Mutational analysis of a nanobody against a DUF6998 domain protein

A phenylalanine, presented by a helix alongside a glutamate and an arginine, lay at the heart of the site on the target, a DUF6998 domain-containing protein from Atopobiaceae. All structures and binding effects described here were computed, and none was measured. Both chains are numbered sequentially, without antibody conventions.

Target: MYELTGRLEKMYPGRHFTPDGHLVGSIGEVFAAERYGISLFRADYETHDGKAPDGRLVQIKATQRRAIAISSEPDYLLVLSIDDRGQLAEVYNGPGRPAWQLVSGRKRPKTGQYQVSLARLRRLNEDVLPEERIPPVA

Starting nanobody, the first baseline: DVQLQASGGGSVQAGGSLRLSCVASQNIFSSVLSGWYRQVPGSQRERVALIFEPITEYAGSVEGRFTISRDNAKNSIYLQMNNLKPEDSAVYYCRAKGEETYWGQGTQVTVSS

Computed backbone of the complex, before any changes:
């Protein structure tokens, strides 16, 4: 675990791969960046994980769990699920505001992290227009 | 500097199998996104299969027929290609991508009807 984390940080400078449970999600972000052509920022960049080919700023969430955490409104949000065979499926690919609106009326959690279920995000994704999505690259 | 050496290509009849190998000069495949791409002359290089355990990804055209794997002890990744079709004919390249990107030289796969 720690050795792999250290090698990942060397290969992706400025990104942090913590051993306490976020490693699979960070690997999923690398796959998402490849699939959609997103240029990943260094880990301490504000809200967003990278920039799409057309310039859109994107927050990427990849998870094996049933929910994700968001702390602020991203410009664009890309959520992928990871199944038990290691396969990625698109859960949400669209503007950040509609997803943020699912939680922004709630009382602020102590952690500042709002939980949003994948089920709600899948439903919301049905309303995203095709032209609003970040298309996969070849 | 990391060098990747791809091998295992050849000629085979439709329905046959081949196994491609890519050996790295250093232990890199455990640490970065890696995989196989292919290119037909006059076309862009296309993604075939990617691995960064525990996650794998396949192009739809090869899913169910091709399997990517890694052997960390041999600094290698593999592409097991089953039920080959003429449209699978291409030069196959391995790649390892972290901060820097490394490509193998390619290995030709030719599938006859």
């Amino acid at each position: 675990m720690y050795e792999l984390t250290g090698r990942l940080e060397k290969m992706y400078p400025g990104r942090h791969f913590t051993p306490d449970g976020h490693l699979v999600g960070s690997i999923g972000e690398v796959f998402a960046a490849e699939r959609y052509g997103i240029s990943l920022f260094r880990a301490d960049y504000e809200t967003h994980d990278g920039k799409a080919p057309d310039g859109r700023l994107v927050q990427i969430k990849a998870t094996q769990r049933r929910a994700i955490a968001i702390s602020s409104e991203p410009d664009y949000l890309l959520v992928l699920s990871i199944d038990d065979r290691g396969q990625l499926a698109e859960v949400y690919n669209g503007p950040g505001r509609p997803a943020w609106q699912l939680v922004s009326g709630r009382k602020r959690p102590k952690t500042g992290q709002y939980q949003v279920s994948l089920a709600r995000l899948r439903r919301l994704n049905e309303d995203v227009l095709p032209e609003e999505r970040i298309p996969p690259v070849a | 500097d990391v060098q990747l050496q791809a091998s295992g290509g050849g000629s085979v009849q439709a329905g046959g199998s081949l196994r491609l190998s890519c050996v790295a000069s250093q232990n890199i495949f455990s640490s970065v996104l890696s995989g196989w791409y292919r290119q037909v002359p006059g076309s862009q290089r296309e993604r075939v299969a990617l691995i960064f355990e525990p996650i794998t990804e396949y192009a739809g055209s090869v899913e169910g027929r091709f399997t990517i794997s890694r052997d960390n002890a041999k600094n290698s990744i593999y592409l097991q290609m089953n039920n080959l079709k003429p449209e699978d004919s291409a030069v196959y390249y391995c790649r390892a991508k972290g901060e820097e990107t490394y490509w193998g030289q390619g290995t030709q796969v030719t599938v006859s009807s």

Initially, nanobody L33, L50, F52, I55 and E57 surrounded target F31. Nanobody R95 and K97 formed salt bridges with target E34, as E57 did with target R35. All mutations below were in the nanobody.

1. The predicted effect of V32M+F52L+E99S on binding was positive, and this mutant became the baseline. In CDR2, leucine kept the phenylalanine's contacts with target I27 and F31, while positions 32 and 99 made no stable contact before or after. The pose shifted, but the contacts did not explain the gain.

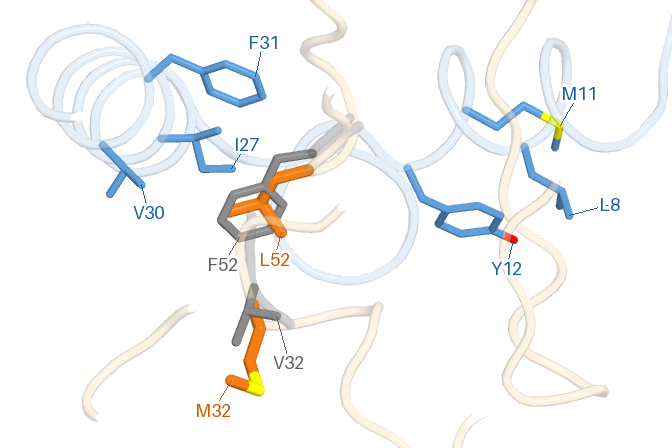
F52L and V32M near target I27 and F31, with old side chains gray, new ones orange and target residues blue. Only one of the repeated predictions is pictured each time, with dashes for its possible hydrogen bonds; the text follows the consensus of the predictions, so the two can differ.

2. One would expect L33N+L52I+T56A+K97P to bind far more weakly than the baseline. No reliable pose emerged. Nanobody L33 in CDR1 had lain against target V30, F31 and E34, and K97 in CDR3 had paired with E34, so losing both hydrophobic cover and charge plausibly contributed.

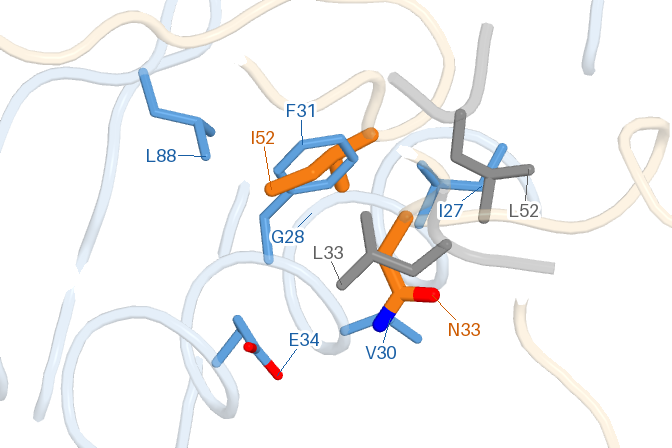
L33N and L52I laid onto the baseline pose, near target V30, F31 and E34.

3. The model suggested that L33Y+E57Q severely hindered recognition of the target. Again, the nanobody could not be placed with confidence. Tyrosine may have crowded the space beside target F31, and neutral glutamine could not preserve the salt bridge with target R35.

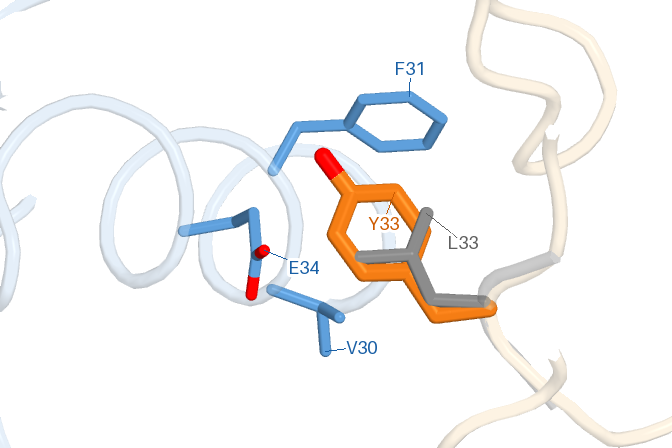
L33Y laid onto the baseline pose, beside target V30, F31 and E34.

4. S30E+E53L had a positive predicted effect and was carried forward. Position 30 made no lasting contact either way, and position 53 only grazed target I27. Removing a charge near that hydrophobic residue may have helped, although the contacts offered no clear explanation.

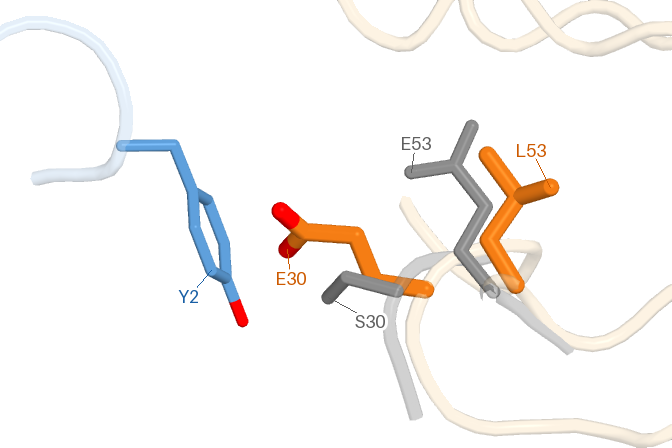
E53L and S30E, shown with target Y2.

5. E30S+L52H+P54G+I55V was expected to bind more weakly, and the baseline stood. Valine retained the hydrophobic partners of I55, but H52 exchanged target I27 for V30, and G54 gave up proline's contact with target V24. Nanobody T56 also lost its hydrogen bonding to target Q87.

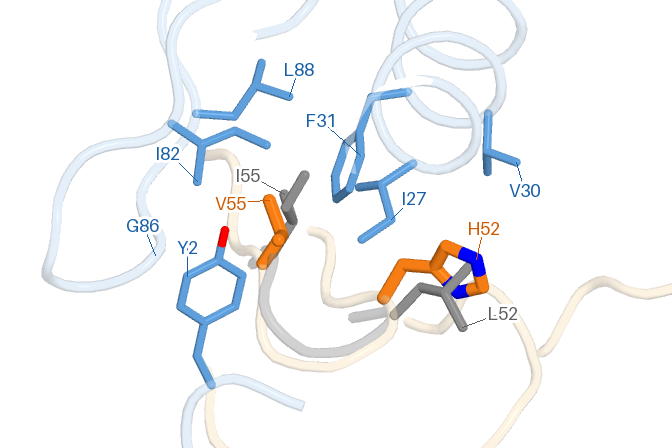
I55V and L52H among target I27, V30, F31, I82 and L88.

6. According to the model, L50I+I55V+T56S+K97I greatly impaired recognition. Nanobody I50 no longer reached target E34, and I97 touched that glutamate without offering it a positive charge, a likely cost. S56 bonded through its backbone to target G86 and L88 but lost Q87.

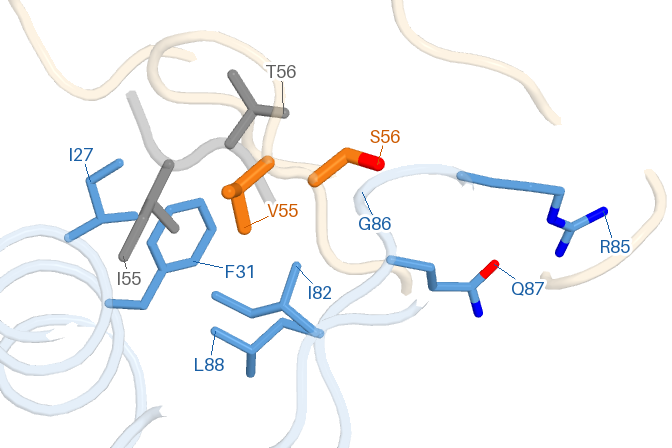
I55V and T56S beside target I27, F31 and residues G86 to L88.

7. The computed effect of E30Y+I55F+Y58E+K97H was strongly negative. Histidine, mostly uncharged, lost lysine's salt bridge with target E34, and the bulkier F55 reached target L23 and G86 but left L88. New interactions, Y30 with target L4 and a hydrogen bond from E58 to target Q87, apparently could not compensate.

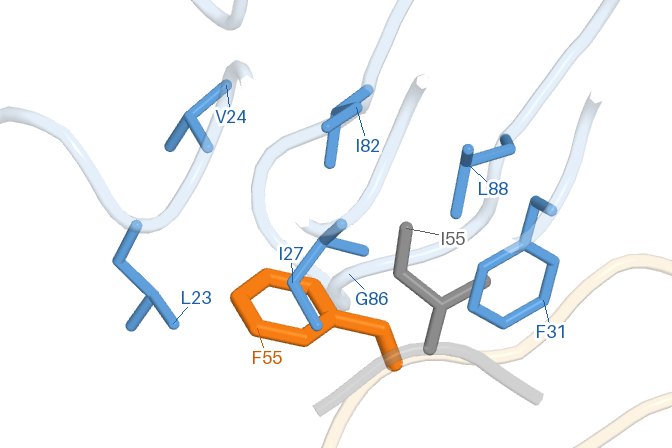
I55F among target L23, I27, F31, I82 and L88.

8. One would expect S31T+P54G+I55V+E57D to bind more tightly, and it became the baseline. Nanobody T31 met target R7 and L8, where serine had made no stable contact, and both T31 and L33 gained backbone hydrogen bonds to target Y12. D57 kept the salt bridge with target R35 and added L88. Because P54G and I55V had also appeared in a poorer mutant, their value probably depended on context.

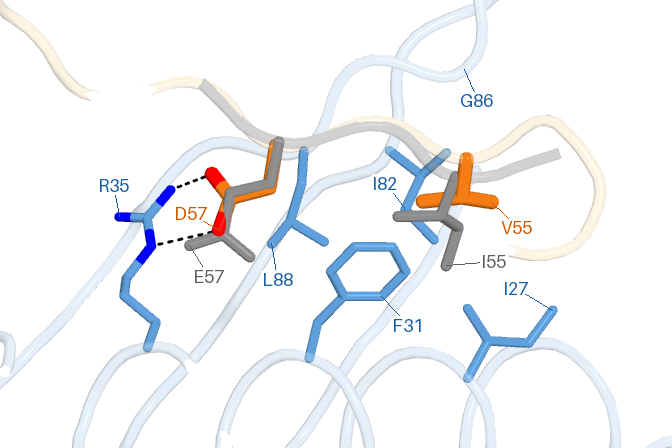
I55V and E57D near target F31, R35 and L88, with the old nanobody laid onto the new pose.

9. The model indicated that E30S+L52H hindered recognition. Nanobody E30 had by now come to touch target L4 and form a salt bridge with R7, and serine did neither. Histidine kept leucine's partners, target V30 and F31, but nanobody T31 and L33 lost their bonds to target Y12, suggesting a loosened CDR1.

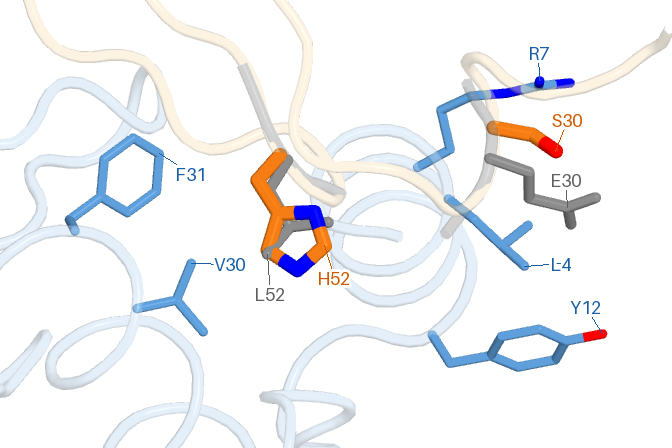
L52H and E30S with target L4, R7, V30 and F31.

10. The predicted effect of L53I+V55A+D57N was markedly negative. Nanobody I53 preserved the contacts with target L8 and I27. Alanine, however, kept only F31 from the target patch that valine had covered with I27, I82 and L88, and asparagine lost the salt bridge with target R35. Either loss could have been costly.

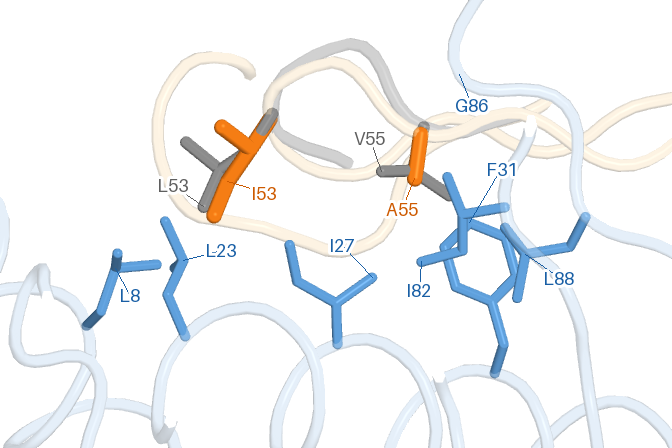
V55A and L53I near target L8, I27, F31, I82 and L88.

11. L52K+G54D was expected to bind much more weakly than the baseline. Lysine brought a charge against target F31 and lost V30, probably a poor match for this nonpolar surface. Like glycine, D54 only brushed target R85 and G86, while nanobody E30 and T31 disengaged from target R7.

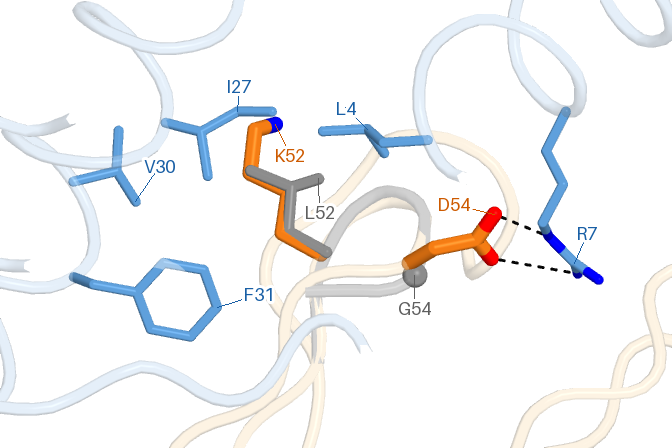
L52K and G54D with target R7, V30 and F31, the old nanobody laid onto the new pose.

12. The model suggested that L33A+I51Y+L52N+K97R severely hindered recognition. No dependable pose was found. Both leucines had covered target V30 and F31, a job for which small alanine and polar asparagine seemed ill suited, although the other mutations could also have contributed.

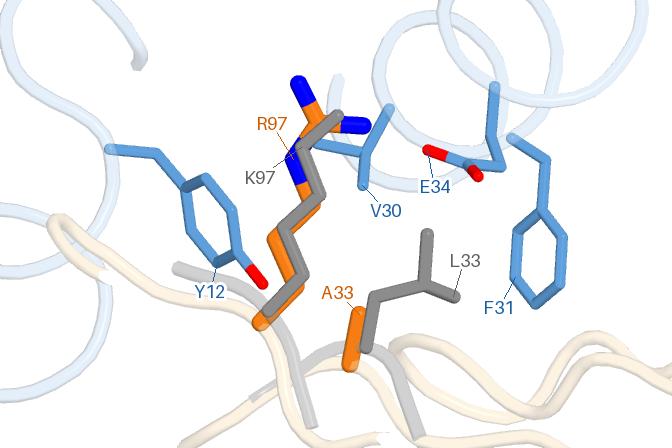
K97R and L33A laid onto the baseline pose, near target Y12, V30, F31 and E34.

13. The predicted effect of K97R+G98S was roughly neutral, and the baseline was kept. Arginine preserved the salt bridge with target E34 and the backbone bond to Y12, suggesting that either basic side chain could serve. S98 touched target M11 and Y12 more fully than glycine had, but nanobody T31 lost its bond to Y12.

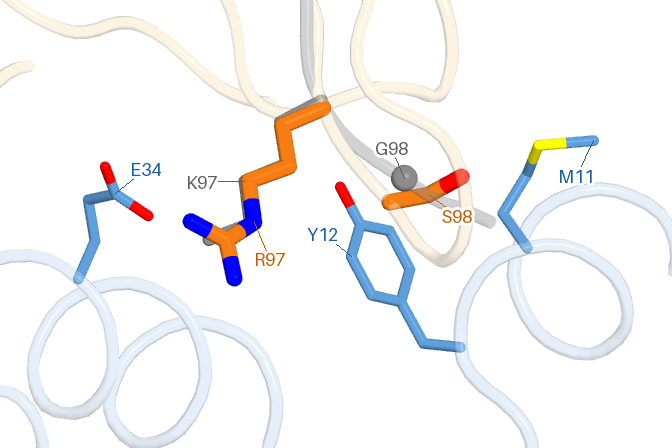
K97R and G98S beside target M11, Y12 and E34.

14. One would expect L52F+D57E, which restored the original residues, to bind more weakly than the baseline. Phenylalanine added target L8, Y12, F17 and I27 to leucine's partners, and glutamate maintained the salt bridge with target R35. The contacts therefore left the decline unexplained, and broader contact did not ensure a better prediction.

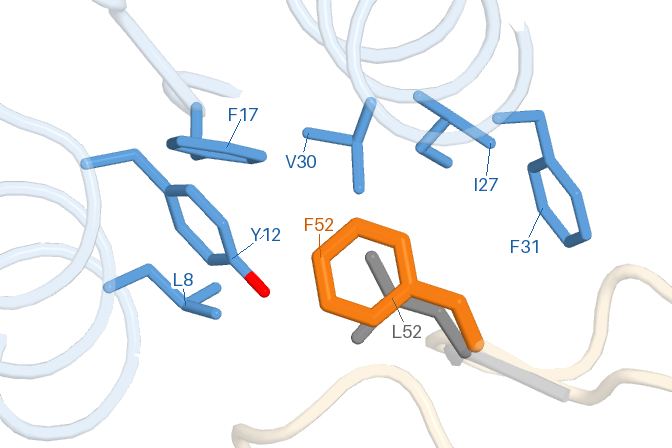
L52F among target L8, Y12, F17, I27, V30 and F31.

15. In the model, L50V+D57R+Y58K greatly impaired recognition. Arginine set a positive charge beside target R35, probably turning attraction into repulsion. The shorter V50 lost target E34, and K58 only skimmed target Q87, against which tyrosine had rested.

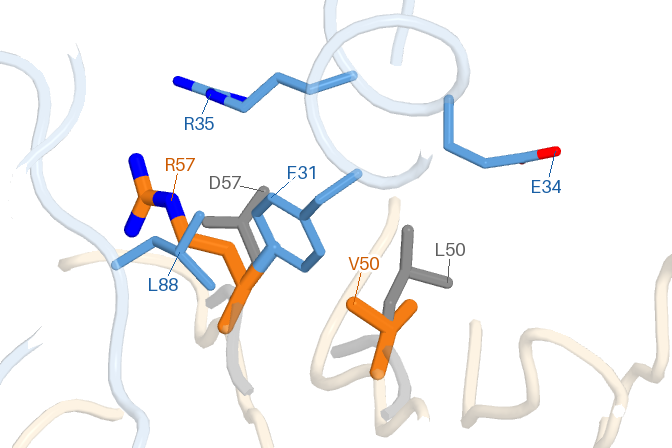
D57R and L50V near target F31, E34, R35 and L88.

16. The computed effect of E30T+G54A+V55L was strongly negative. Threonine lost the salt bridge with target R7, leucine traded target L88 for G86, and A54 remained peripheral. Nanobody T31 and L33 lost their bonds to target Y12, again suggesting that CDR1 had been disturbed.

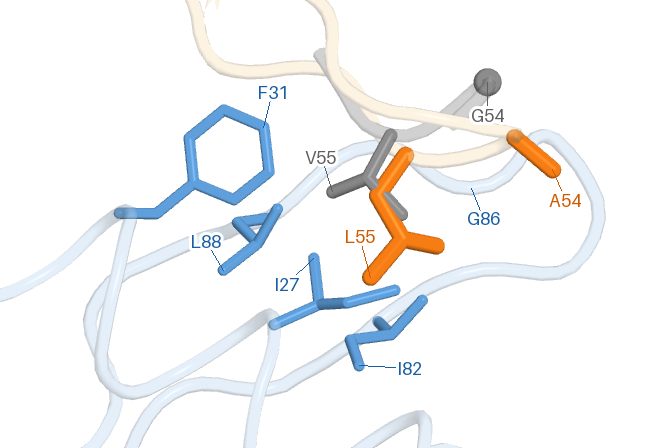
V55L and G54A near target I27, F31, I82, G86 and L88.

Mutant 8 was the best design overall. It carried S30E+S31T+V32M+F52L+E53L+P54G+I55V+E57D+E99S, had a confidently modelled interface, and was predicted to bind far better than the starting nanobody.

Final nanobody: DVQLQASGGGSVQAGGSLRLSCVASQNIFETMLSGWYRQVPGSQRERVALILLGVTDYAGSVEGRFTISRDNAKNSIYLQMNNLKPEDSAVYYCRAKGSETYWGQGTQVTVSS

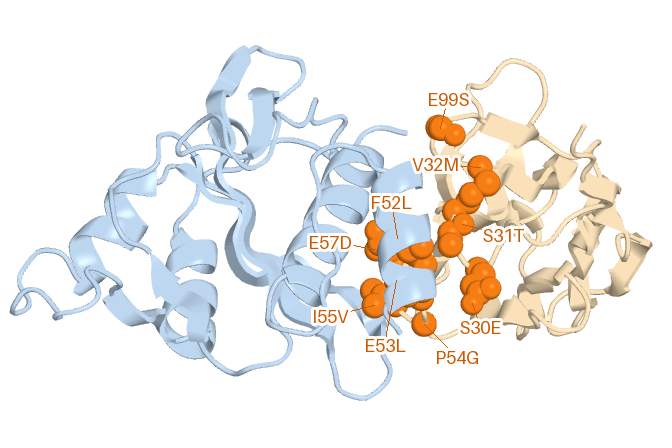
The final complex, with the target pale blue, the nanobody pale orange and side chains differing from the start as orange spheres.

Since mutations always came in groups, individual preferences remained inferences. The predictions favored medium-sized aliphatic side chains around target F31: leucine at nanobody positions 33, 50 and 52, and valine or isoleucine at 55, facing target I27, I82 and L88. Around this core they favored complementary charges, with nanobody R95 and lysine or arginine at 97 for target E34, an acid at 57 for target R35, and glutamate at 30 for target R7. Backbone hydrogen bonds secured the edges, from nanobody T31, L33 and K97 to target Y12, and from T56 to target G86 and L88. The changes to avoid, on these predictions, were polar residues at 33 or 52, alanine at 33 or 55, leucine or phenylalanine at 55, and removal or reversal of the charges facing target R7, E34 and R35.